The target, a bacterial CYTH domain-containing protein: MAQEIERKFLINKKEWQNVEKSQGNLYRQGYLLTDPNKTIRVRQTTEKAFLTIKGLSIGATRPEYEYEIPMEDAKELLDNFSVSELSKIRYEIVYENKIWEVDEFLGDNTGLIVAEIELESEDETFNIPSWIDVEVTGEDKYYNSNLTIEPYKNWRNK

The starting binder, a nanobody: EVQLVESGGGLVQPGGSLRLSCAASGFTLDSDTSIGWVRRAPGKGEELVALLYIKHGTTYYADSVKGRFTISADISKNTAYLQMNSLRVEDTAVYYCARLERADQSEYRMDIWGQGTLVTVSS

The predicted pose of the binder on its target:
């Protein structure tokens, strides 16, 4: 599996309003089972839906098992069987030949906007757009898994 | 160098108790850390038996050990512990202390683990 190198940032919301954006992609995902030894997740995007089963990963572990499922099945699984859920709209923004993924969270995470840039190496340099605020890379409260369990509406220090 | 070093394993009879220790060096067990215990029994894969989210104090225990094992940490000693009570023969395994790298990708990936300590439960 390829290693992901990502930097994560908060957004300057005033500047973000002025950014020209394509239609975002809706992501709705939930967990049917959150056991660390066997997690079961459903993810529904605008066009496709997936059922994913993962085991514990340590050292040279096997990849996840992922299956495309019907959109209607994903909706029912999320509506009726999900024990925790999050939704967001993902935008892809090209700035100086780099792709930024900007997630506007919905539901219980409304008001939170987080940007990510994927890098080729840890030493790769890139310019910071005006709509990017402070870096939050490595702060686990901004992880999707944490936002599913401790959503933004419950944070004491917004 | 970032390390986790396990100790406290050994031979114990069924029904007995052991306390495993996991000393961290090169990083601090702090509120941003999730630390756990993974075991590998002969001929079997890895099983996460306990996980501690230090920030919240929240714990996970596998059904196979629930009610018998207790995970804890002493931040002042930079050490995590696994108290194992009412041990059974099926608890025989090498026990590894491990740090959870990321929860965000719905992956329970351990990025640091020790060399393990052997626990043998036998009459």
């Amino acid at each position: 599996m390829a290693q992901e190198i990502e930097r994560k940032f908060l957004i300057n919301k005033k500047e973000w309003q002025n950014v020209e954006k394509s239609q975002g992609n809706l992501y709705r995902q939930g967990y049917l089972l959150t056991d660390p030894n066997k997690t079961i997740r459903v993810r529904q995007t605008t066009e496709k839906a997936f059922l994913t089963i993962k085991g514990l990963s340590i050292g040279a572990t096997r990849p996840e098992y992922e299956y495309e499922i019907p959109m209607e099945d994903a909706k029912e699984l999320l509506d009726n069987f999900s024990v925790s859920e999050l939704s967001k709209i993902r935008y892809e923004i090209v700035y100086e030949n780099k792709i930024w993924e900007v997630d506007e969270f919905l539901g219980d995470n409304t008001g939170l906007i987080v940007a990510e840039i994927e890098l080729e190496s840890e030493d790769e340099t890139f310019n910071i757009p005006s709509w990017i605020d402070v870096e939050v890379t490595g702060e686990d409260k901004y992880y999707n898994s944490n936002l599913t369990i401790e959503p933004y509406k419950n944070w004491r220090n917004k | 160098e970032v390390q986790l070093v396990e100790s406290g394993g050994g031979l114990v009879q069924p029904g007995g108790s052991l306390r495993l220790s996991c000393a961290a060096s090169g990083f601090t067990l702090d509120s941003d850390t999730s630390i756990g215990w993974v075991r590998r029994a002969p001929g079997k894969g890895e099983e996460l038996v306990a996980l501690l989210y230090i920030k919240h104090g929240t714990t996970y225990y596998a059904d196979s050990v629930k009610g018998r094992f207790t995970i804890s940490a002493d931040i002042s000693k930079n050490t995590a512990y696994l108290q194992m009570n009412s041990l059974r023969v099926e608890d025989t395994a090498v026990y590894y202390c491990a740090r959870l790298e990321r929860a965000d990708q719905s992956e329970y990936r351990m990025d640091i683990w020790g060399q393990g300590t052997l626990v043998t439960v036998s009459s």

The site includes the target's Thr34–Asn37 and Leu56–Gly59 loops, strand residue Tyr31 and a helical patch around Asn144. The binder's CDR3 loop pairs its backbone with target Ser57 and reaches Tyr31 and Asn144, while framework residues and CDR2 Tyr60 rest against the two loops. Numbering is sequential along each chain, with no antibody scheme. All structures and binding effects here are computed, and none is measured.

Problem: What do p.Asp104Trp and p.Arg109Ala, both in CDR3, do to the starting design?

Solution: They bring a predicted loss. Asp104 originally forms a salt bridge with target Lys8 and a hydrogen bond to the Asn144 backbone, while Arg109 lies against target Ser57. Both charges disappear, but the variant cannot be placed reliably, so its contacts are unknown. The starting design remains the current lead.

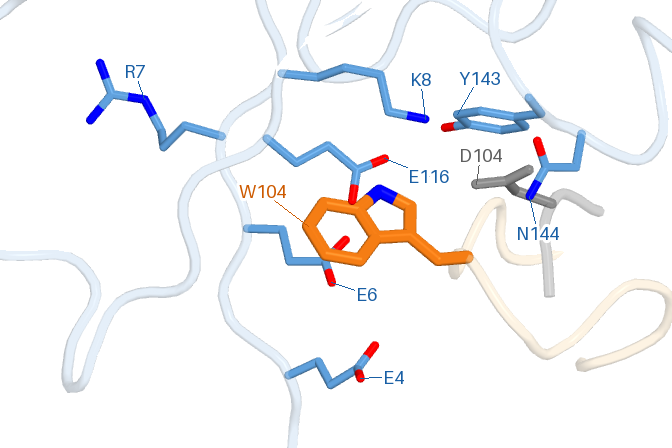
The p.Asp104Trp substitution overlaid on the earlier pose near target Lys8, Glu116 and Asn144, with the old side chain gray, the new one orange and target residues blue. The close-ups each come from a single predicted structure, whose polar contacts are dashed; the text follows the consensus of the predictions, so the two can differ.

Problem: How does the binder fare with p.Tyr53Thr in CDR2 and p.Ala103Leu in CDR3?

Solution: Predicted affinity is higher, and this variant becomes the current lead. Neither residue at 53 holds a steady contact, and position 103 merely shifts from brushing target Tyr143 and Ser145 to brushing Ser57 and Arg62. The benefit may be indirect: Asp104 gains a salt bridge to target Arg41, and Gln105 a hydrogen bond to target Ser84.

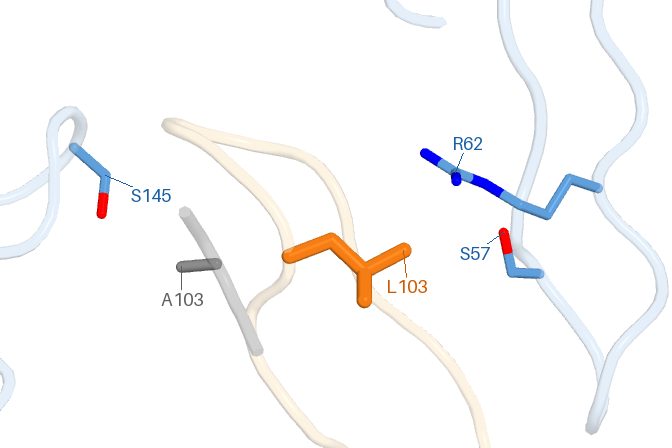
The p.Ala103Leu substitution with target Ser57, Arg62 and Ser145.

Problem: What follows from p.Ser106Arg and p.Glu107Asp in CDR3?

Solution: The variant is a poorer predicted binder. Position 106 touches target Thr34 either way. Glu107 forms salt bridges with target Arg41 and Lys54 and a hydrogen bond with Tyr31; the shorter aspartate pairs with Lys54 and Arg62 and misses Tyr31. Reduced reach or the bulky new arginine could be responsible.

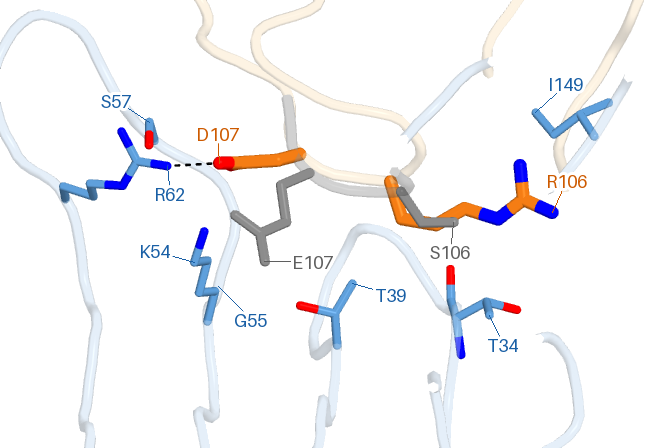
The p.Ser106Arg and p.Glu107Asp substitutions with target Thr34, Lys54 and Arg62.

Problem: What is the effect of p.Ser34Arg in CDR1 with p.Met110Val in CDR3?

Solution: The pair is computed to be unfavorable. Arg34 adds a salt bridge to target Asp140, where serine has no stable contact. Val110 still meets target Leu56 and Ile58, but of methionine's backbone hydrogen bonds to Ser57 and Gly59 it keeps only the first. That loss, with others nearby, may outweigh the new charge pair.

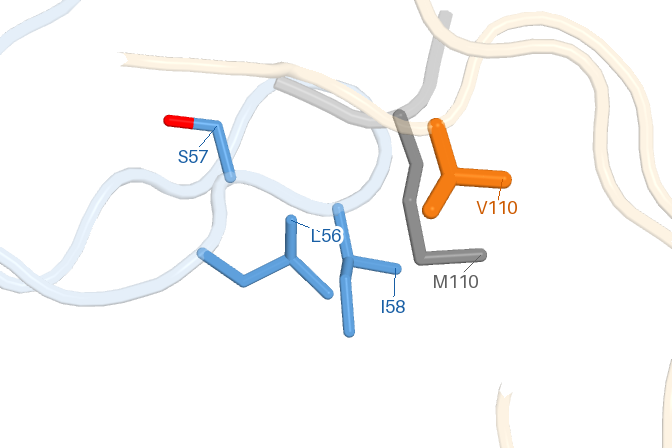
The p.Met110Val substitution with target Leu56, Ser57 and Ile58.

Problem: How do p.Lys55Asn in CDR2 and p.Tyr108Glu in CDR3 compare with the current lead?

Solution: Predicted affinity is far lower. Lys55 pairs with target Asp140, and Tyr108 rests on target Pro36 while bonding to the Ser57 backbone. Losing a positive charge and an aromatic surface plausibly hurts, although no dependable model of the variant complex emerges.

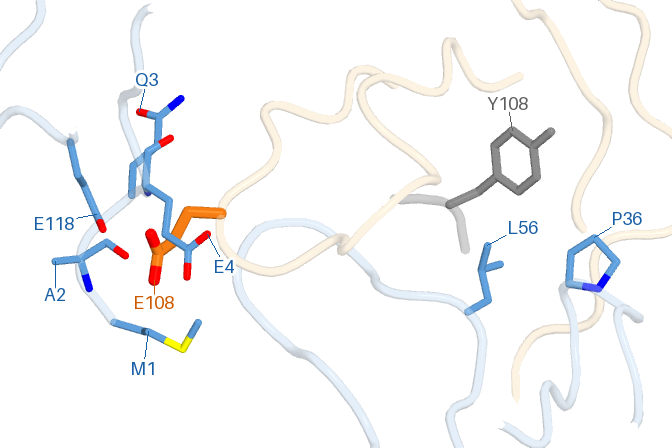
The p.Tyr108Glu substitution overlaid on the earlier pose, with target Pro36 and Leu56.

Problem: What does p.Ser106Phe do alone?

Solution: Predicted affinity is about the same, so the substitution is not kept. Serine contacts target Thr34, and the ring adds Tyr31 and Ser84. The contacts do not explain why this extra packing brings no benefit.

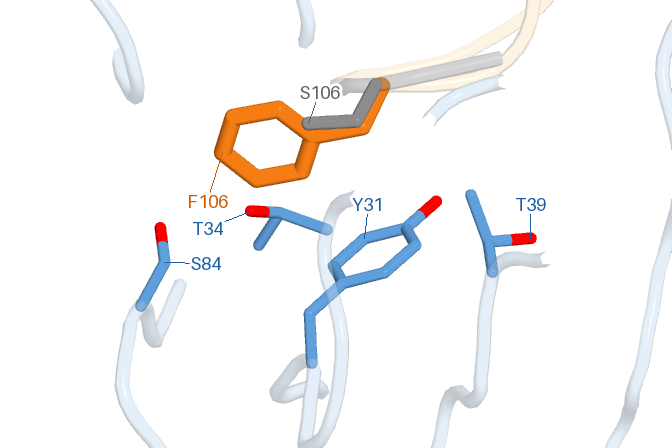
The p.Ser106Phe substitution with target Tyr31, Thr34 and Ser84.

Problem: What happens with p.Ser34Tyr in CDR1 and p.Gln105Gly in CDR3?

Solution: The result is a predicted gain, and both are carried forward. Tyr34 reaches target Asp140 with a hydrogen bond that serine lacks. Gly105 gives up glutamine's contacts with target Tyr31 and Ser84 but bonds to Ser145 through its backbone, while binder Asp104 regains target Asn144. Glycine may let CDR3 settle against the helix, though either substitution could supply the gain.

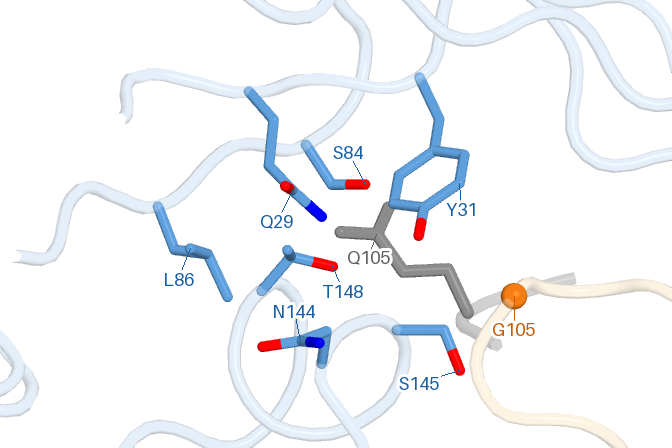
The p.Gln105Gly substitution with target Tyr31, Ser84, Asn144 and Ser145.

Problem: What does p.Ser106Phe do in this background?

Solution: It is predicted to be helpful and joins the current lead. Where serine touches only target Thr34, the ring also covers Tyr31, Ser145 and the hydrophobic Ile149. Binder Asp104 gains hydrogen bonds to target Ser145, although binder Tyr34 loses its bond to Asp140. Perhaps removing the neighboring glutamine side chain now gives the ring access to the helix.

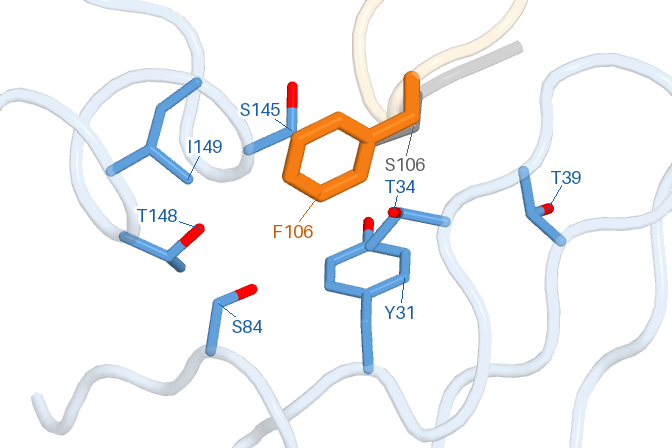
The p.Ser106Phe substitution with target Tyr31, Thr34, Ser145 and Ile149.

Problem: How does p.Leu100Met in CDR3 affect the design?

Solution: It is predicted to be harmless but offers no advantage, so leucine stays. Both side chains only graze target Leu56, which suggests that this position has little direct role at the interface.

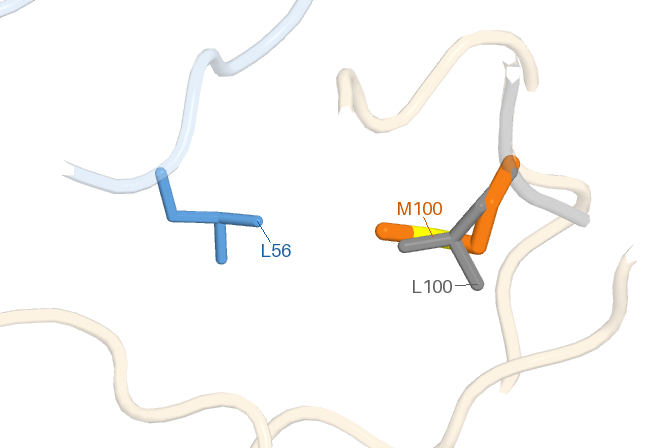
The p.Leu100Met substitution with target Leu56.

Problem: What comes of p.Asp104Met with p.Glu107Val?

Solution: A large predicted loss follows. In the current lead, Asp104 forms hydrogen bonds with target Asn144 and Ser145, and Glu107 pairs with target Lys54 and Arg62. Nonpolar side chains cannot reproduce these interactions, a likely cause, though the variant's placement is too uncertain to inspect.

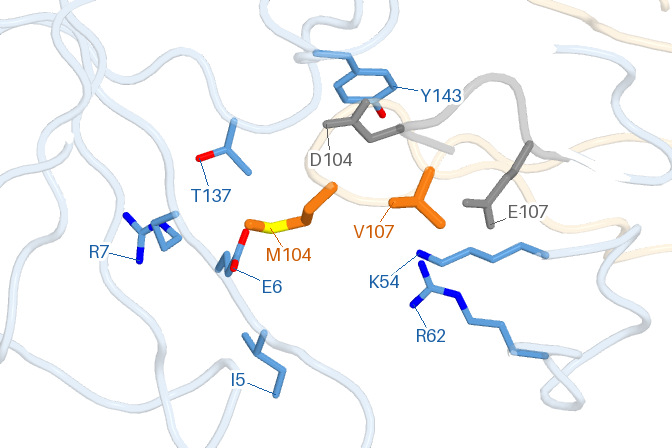
The p.Asp104Met and p.Glu107Val substitutions overlaid on the earlier pose, with target Lys54, Arg62 and Tyr143.

Problem: How does the design respond to p.Gly105Trp and p.Arg109Ser?

Solution: It becomes a much poorer predicted binder. Trp105 keeps the backbone bond to target Ser145 and adds contact with Asn146, while Ser109 retains a hydrogen bond to target Gly59 but no longer packs against it. Binder Asp104 loses its hydrogen bonds to target Asn144, suggesting that the bulky ring displaces its neighbor.

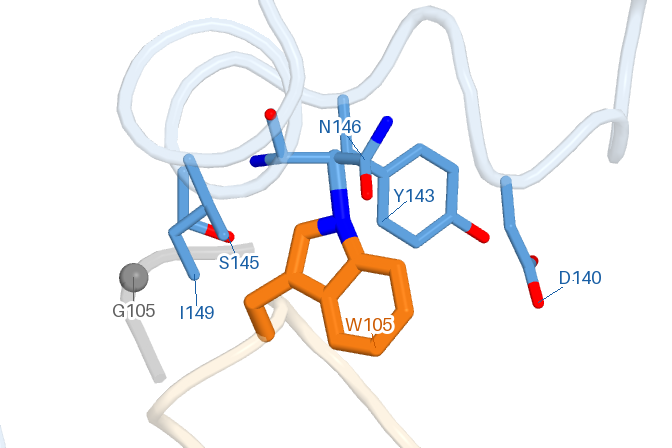
The p.Gly105Trp substitution, with the old binder overlaid on the new pose, near target Ser145 and Asn146.

Problem: What do p.Tyr34His in CDR1 and p.Arg102Asn in CDR3 change?

Solution: Together they are predicted to be harmful. Arg102 forms a salt bridge with target Asp140 and hydrogen bonds with Tyr143 and Asn146, whereas the short, neutral asparagine only skims Tyr143. His34 loses just a faint contact with target Asp140, so position 102 seems the likelier cause.

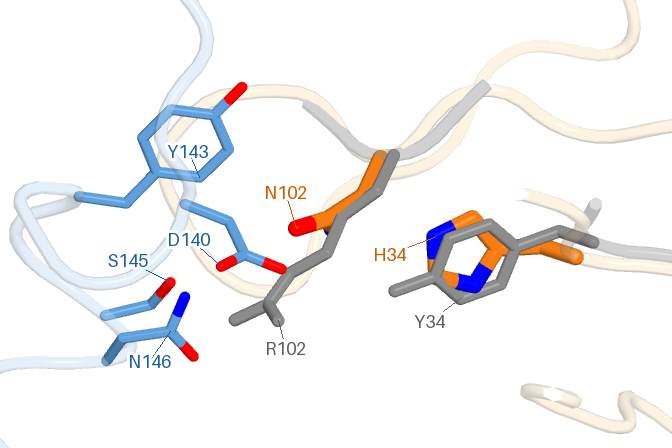
The p.Tyr34His and p.Arg102Asn substitutions with target Asp140, Tyr143 and Asn146.

Problem: What about two tyrosines, p.Arg102Tyr and p.Glu107Tyr?

Solution: Predicted affinity is lower. Tyr102 lies against target Asp140 and Tyr143 and bonds to Ser145 and Asn146; Tyr107 lies along target Lys54, Gly55 and Ser57. Both positions lose their salt bridges, and the new contacts apparently do not compensate.

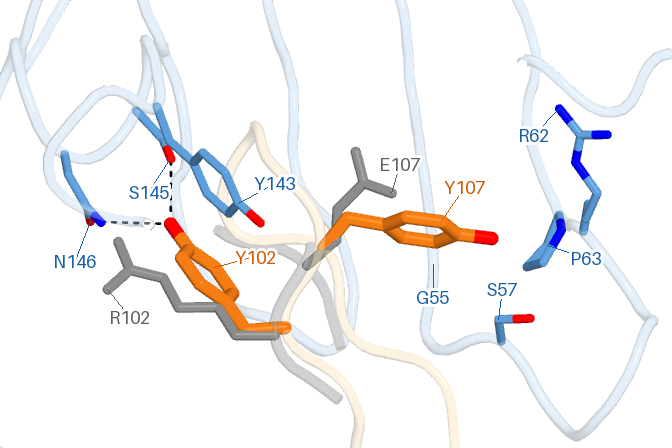
The p.Arg102Tyr and p.Glu107Tyr substitutions with target Gly55, Ser57, Tyr143 and Asn146.

Problem: What results from p.Glu107Asp with p.Met110Leu?

Solution: The pair is computed to be roughly neutral, and the current lead stands. Asp107 loses the salt bridges to target Lys54 and Arg62, and Leu110 loses contact with target Ile58 and Gly59. A restored hydrogen bond from binder Tyr34 to target Asp140 may help, but the contacts do not fully explain this tolerance.

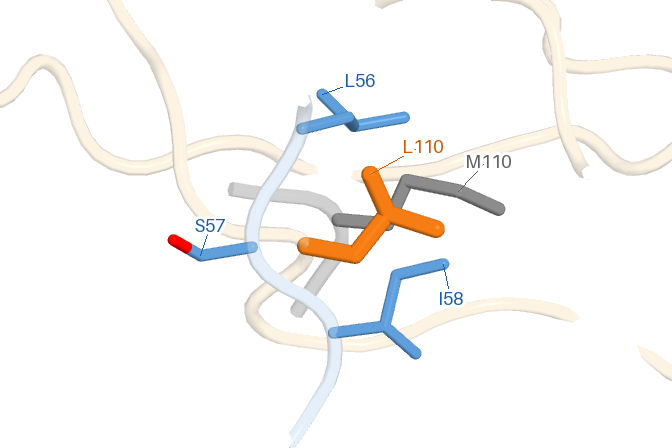
The p.Met110Leu substitution with target Leu56, Ser57 and Ile58.

Problem: And if p.Met110Leu comes with p.Leu103Ile instead?

Solution: This pair is computed to be strongly unfavorable. Position 103 stays at the fringe of the interface, and Leu110 keeps target Leu56 and Ile58 but drops the Gly59 backbone bond. Binder Arg102 also loses its salt bridge to target Asp140. Since Leu110 is tolerated in the previous variant, the beta-branched isoleucine may be reshaping CDR3.

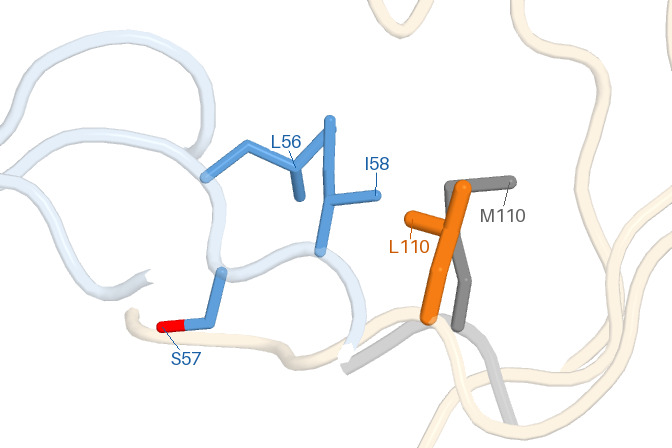
The p.Met110Leu substitution beside target Leu56, Ser57 and Ile58.

Problem: What does adding a hydroxyl through p.Phe106Tyr do?

Solution: It causes a predicted loss. The ring keeps target Tyr31, Thr34 and Ile149 and gains a hydrogen bond to Ser84, but leaves Ser145. Binder Asp104 loses contact with target Tyr143 and the Asn144 backbone, so accommodating the hydroxyl may draw CDR3 away from the helix.

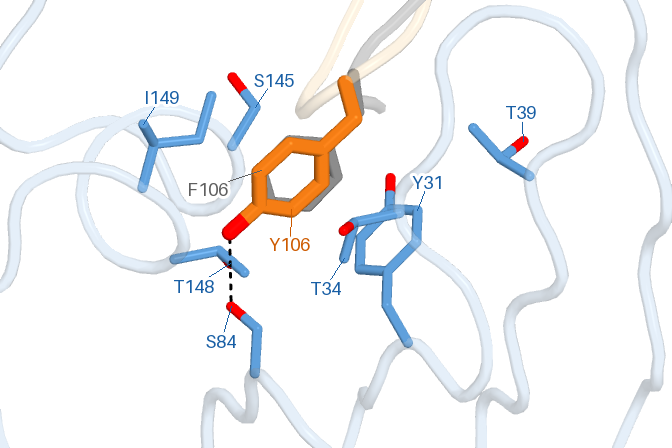
The p.Phe106Tyr substitution with target Tyr31, Ser84, Ser145 and Ile149.

Problem: How do p.Asp104Tyr and p.Glu107Trp fare?

Solution: Predicted affinity is much lower. Tyr104 makes only glancing contacts in place of aspartate's hydrogen bonds to target Asn144 and Ser145. Trp107 leans on target Tyr31, Thr39 and Lys54 without glutamate's salt bridges. Aromatic bulk appears to be a poor replacement for this acidic pair.

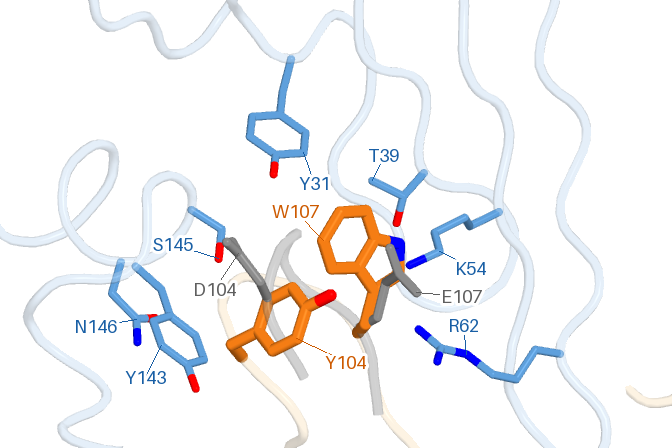
The p.Asp104Tyr and p.Glu107Trp substitutions with target Tyr31, Thr39, Lys54 and Ser145.

The best design overall carries p.Ser34Tyr, p.Tyr53Thr, p.Ala103Leu, p.Gln105Gly and p.Ser106Phe. It is a far better predicted binder than the start, and its interface is modelled with moderate confidence.

Its sequence: EVQLVESGGGLVQPGGSLRLSCAASGFTLDSDTYIGWVRRAPGKGEELVALLTIKHGTTYYADSVKGRFTISADISKNTAYLQMNSLRVEDTAVYYCARLERLDGFEYRMDIWGQGTLVTVSS

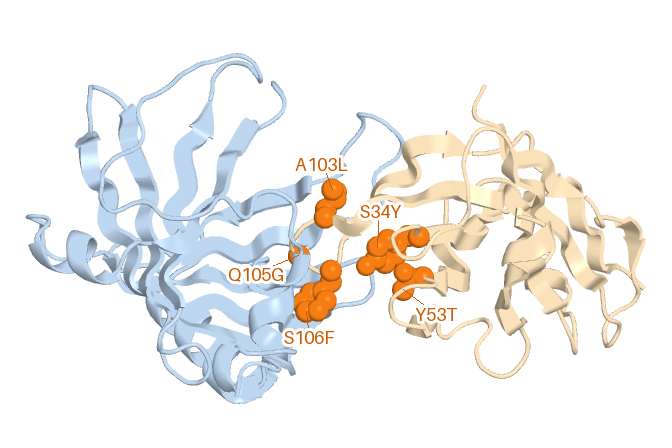
The whole final complex, with the target pale blue, the binder pale orange and side chains that differ from the start as orange spheres.

Against this target, the predictions favor a CDR3 that grips both the helical patch and the Leu56–Gly59 loop. On the helical side, they favor arginine at binder position 102 facing target Asp140, aspartate at 104 bonding to target Asn144 and Ser145, and glycine at 105. Phenylalanine at 106 is predicted to help once binder Gly105 and Tyr34 are present. Position 107 suits an acid near target Lys54 and Arg62, although one aspartate variant holds level without those salt bridges.

On the loop side, the models favor Tyr108, Arg109 and a long hydrophobic residue such as Met110, all bonding to the target backbone. Binder Val38, Glu46, Leu48, Tyr60 and Trp113 add supporting contacts that these variants do not test. The predictions argue against replacing both acids with nonpolar or aromatic residues and against a ring hydroxyl at 106. Paired substitutions also caution against bulk at 105, removing the charge at 102, an acid at 108, and beta-branched residues at 103 or 110.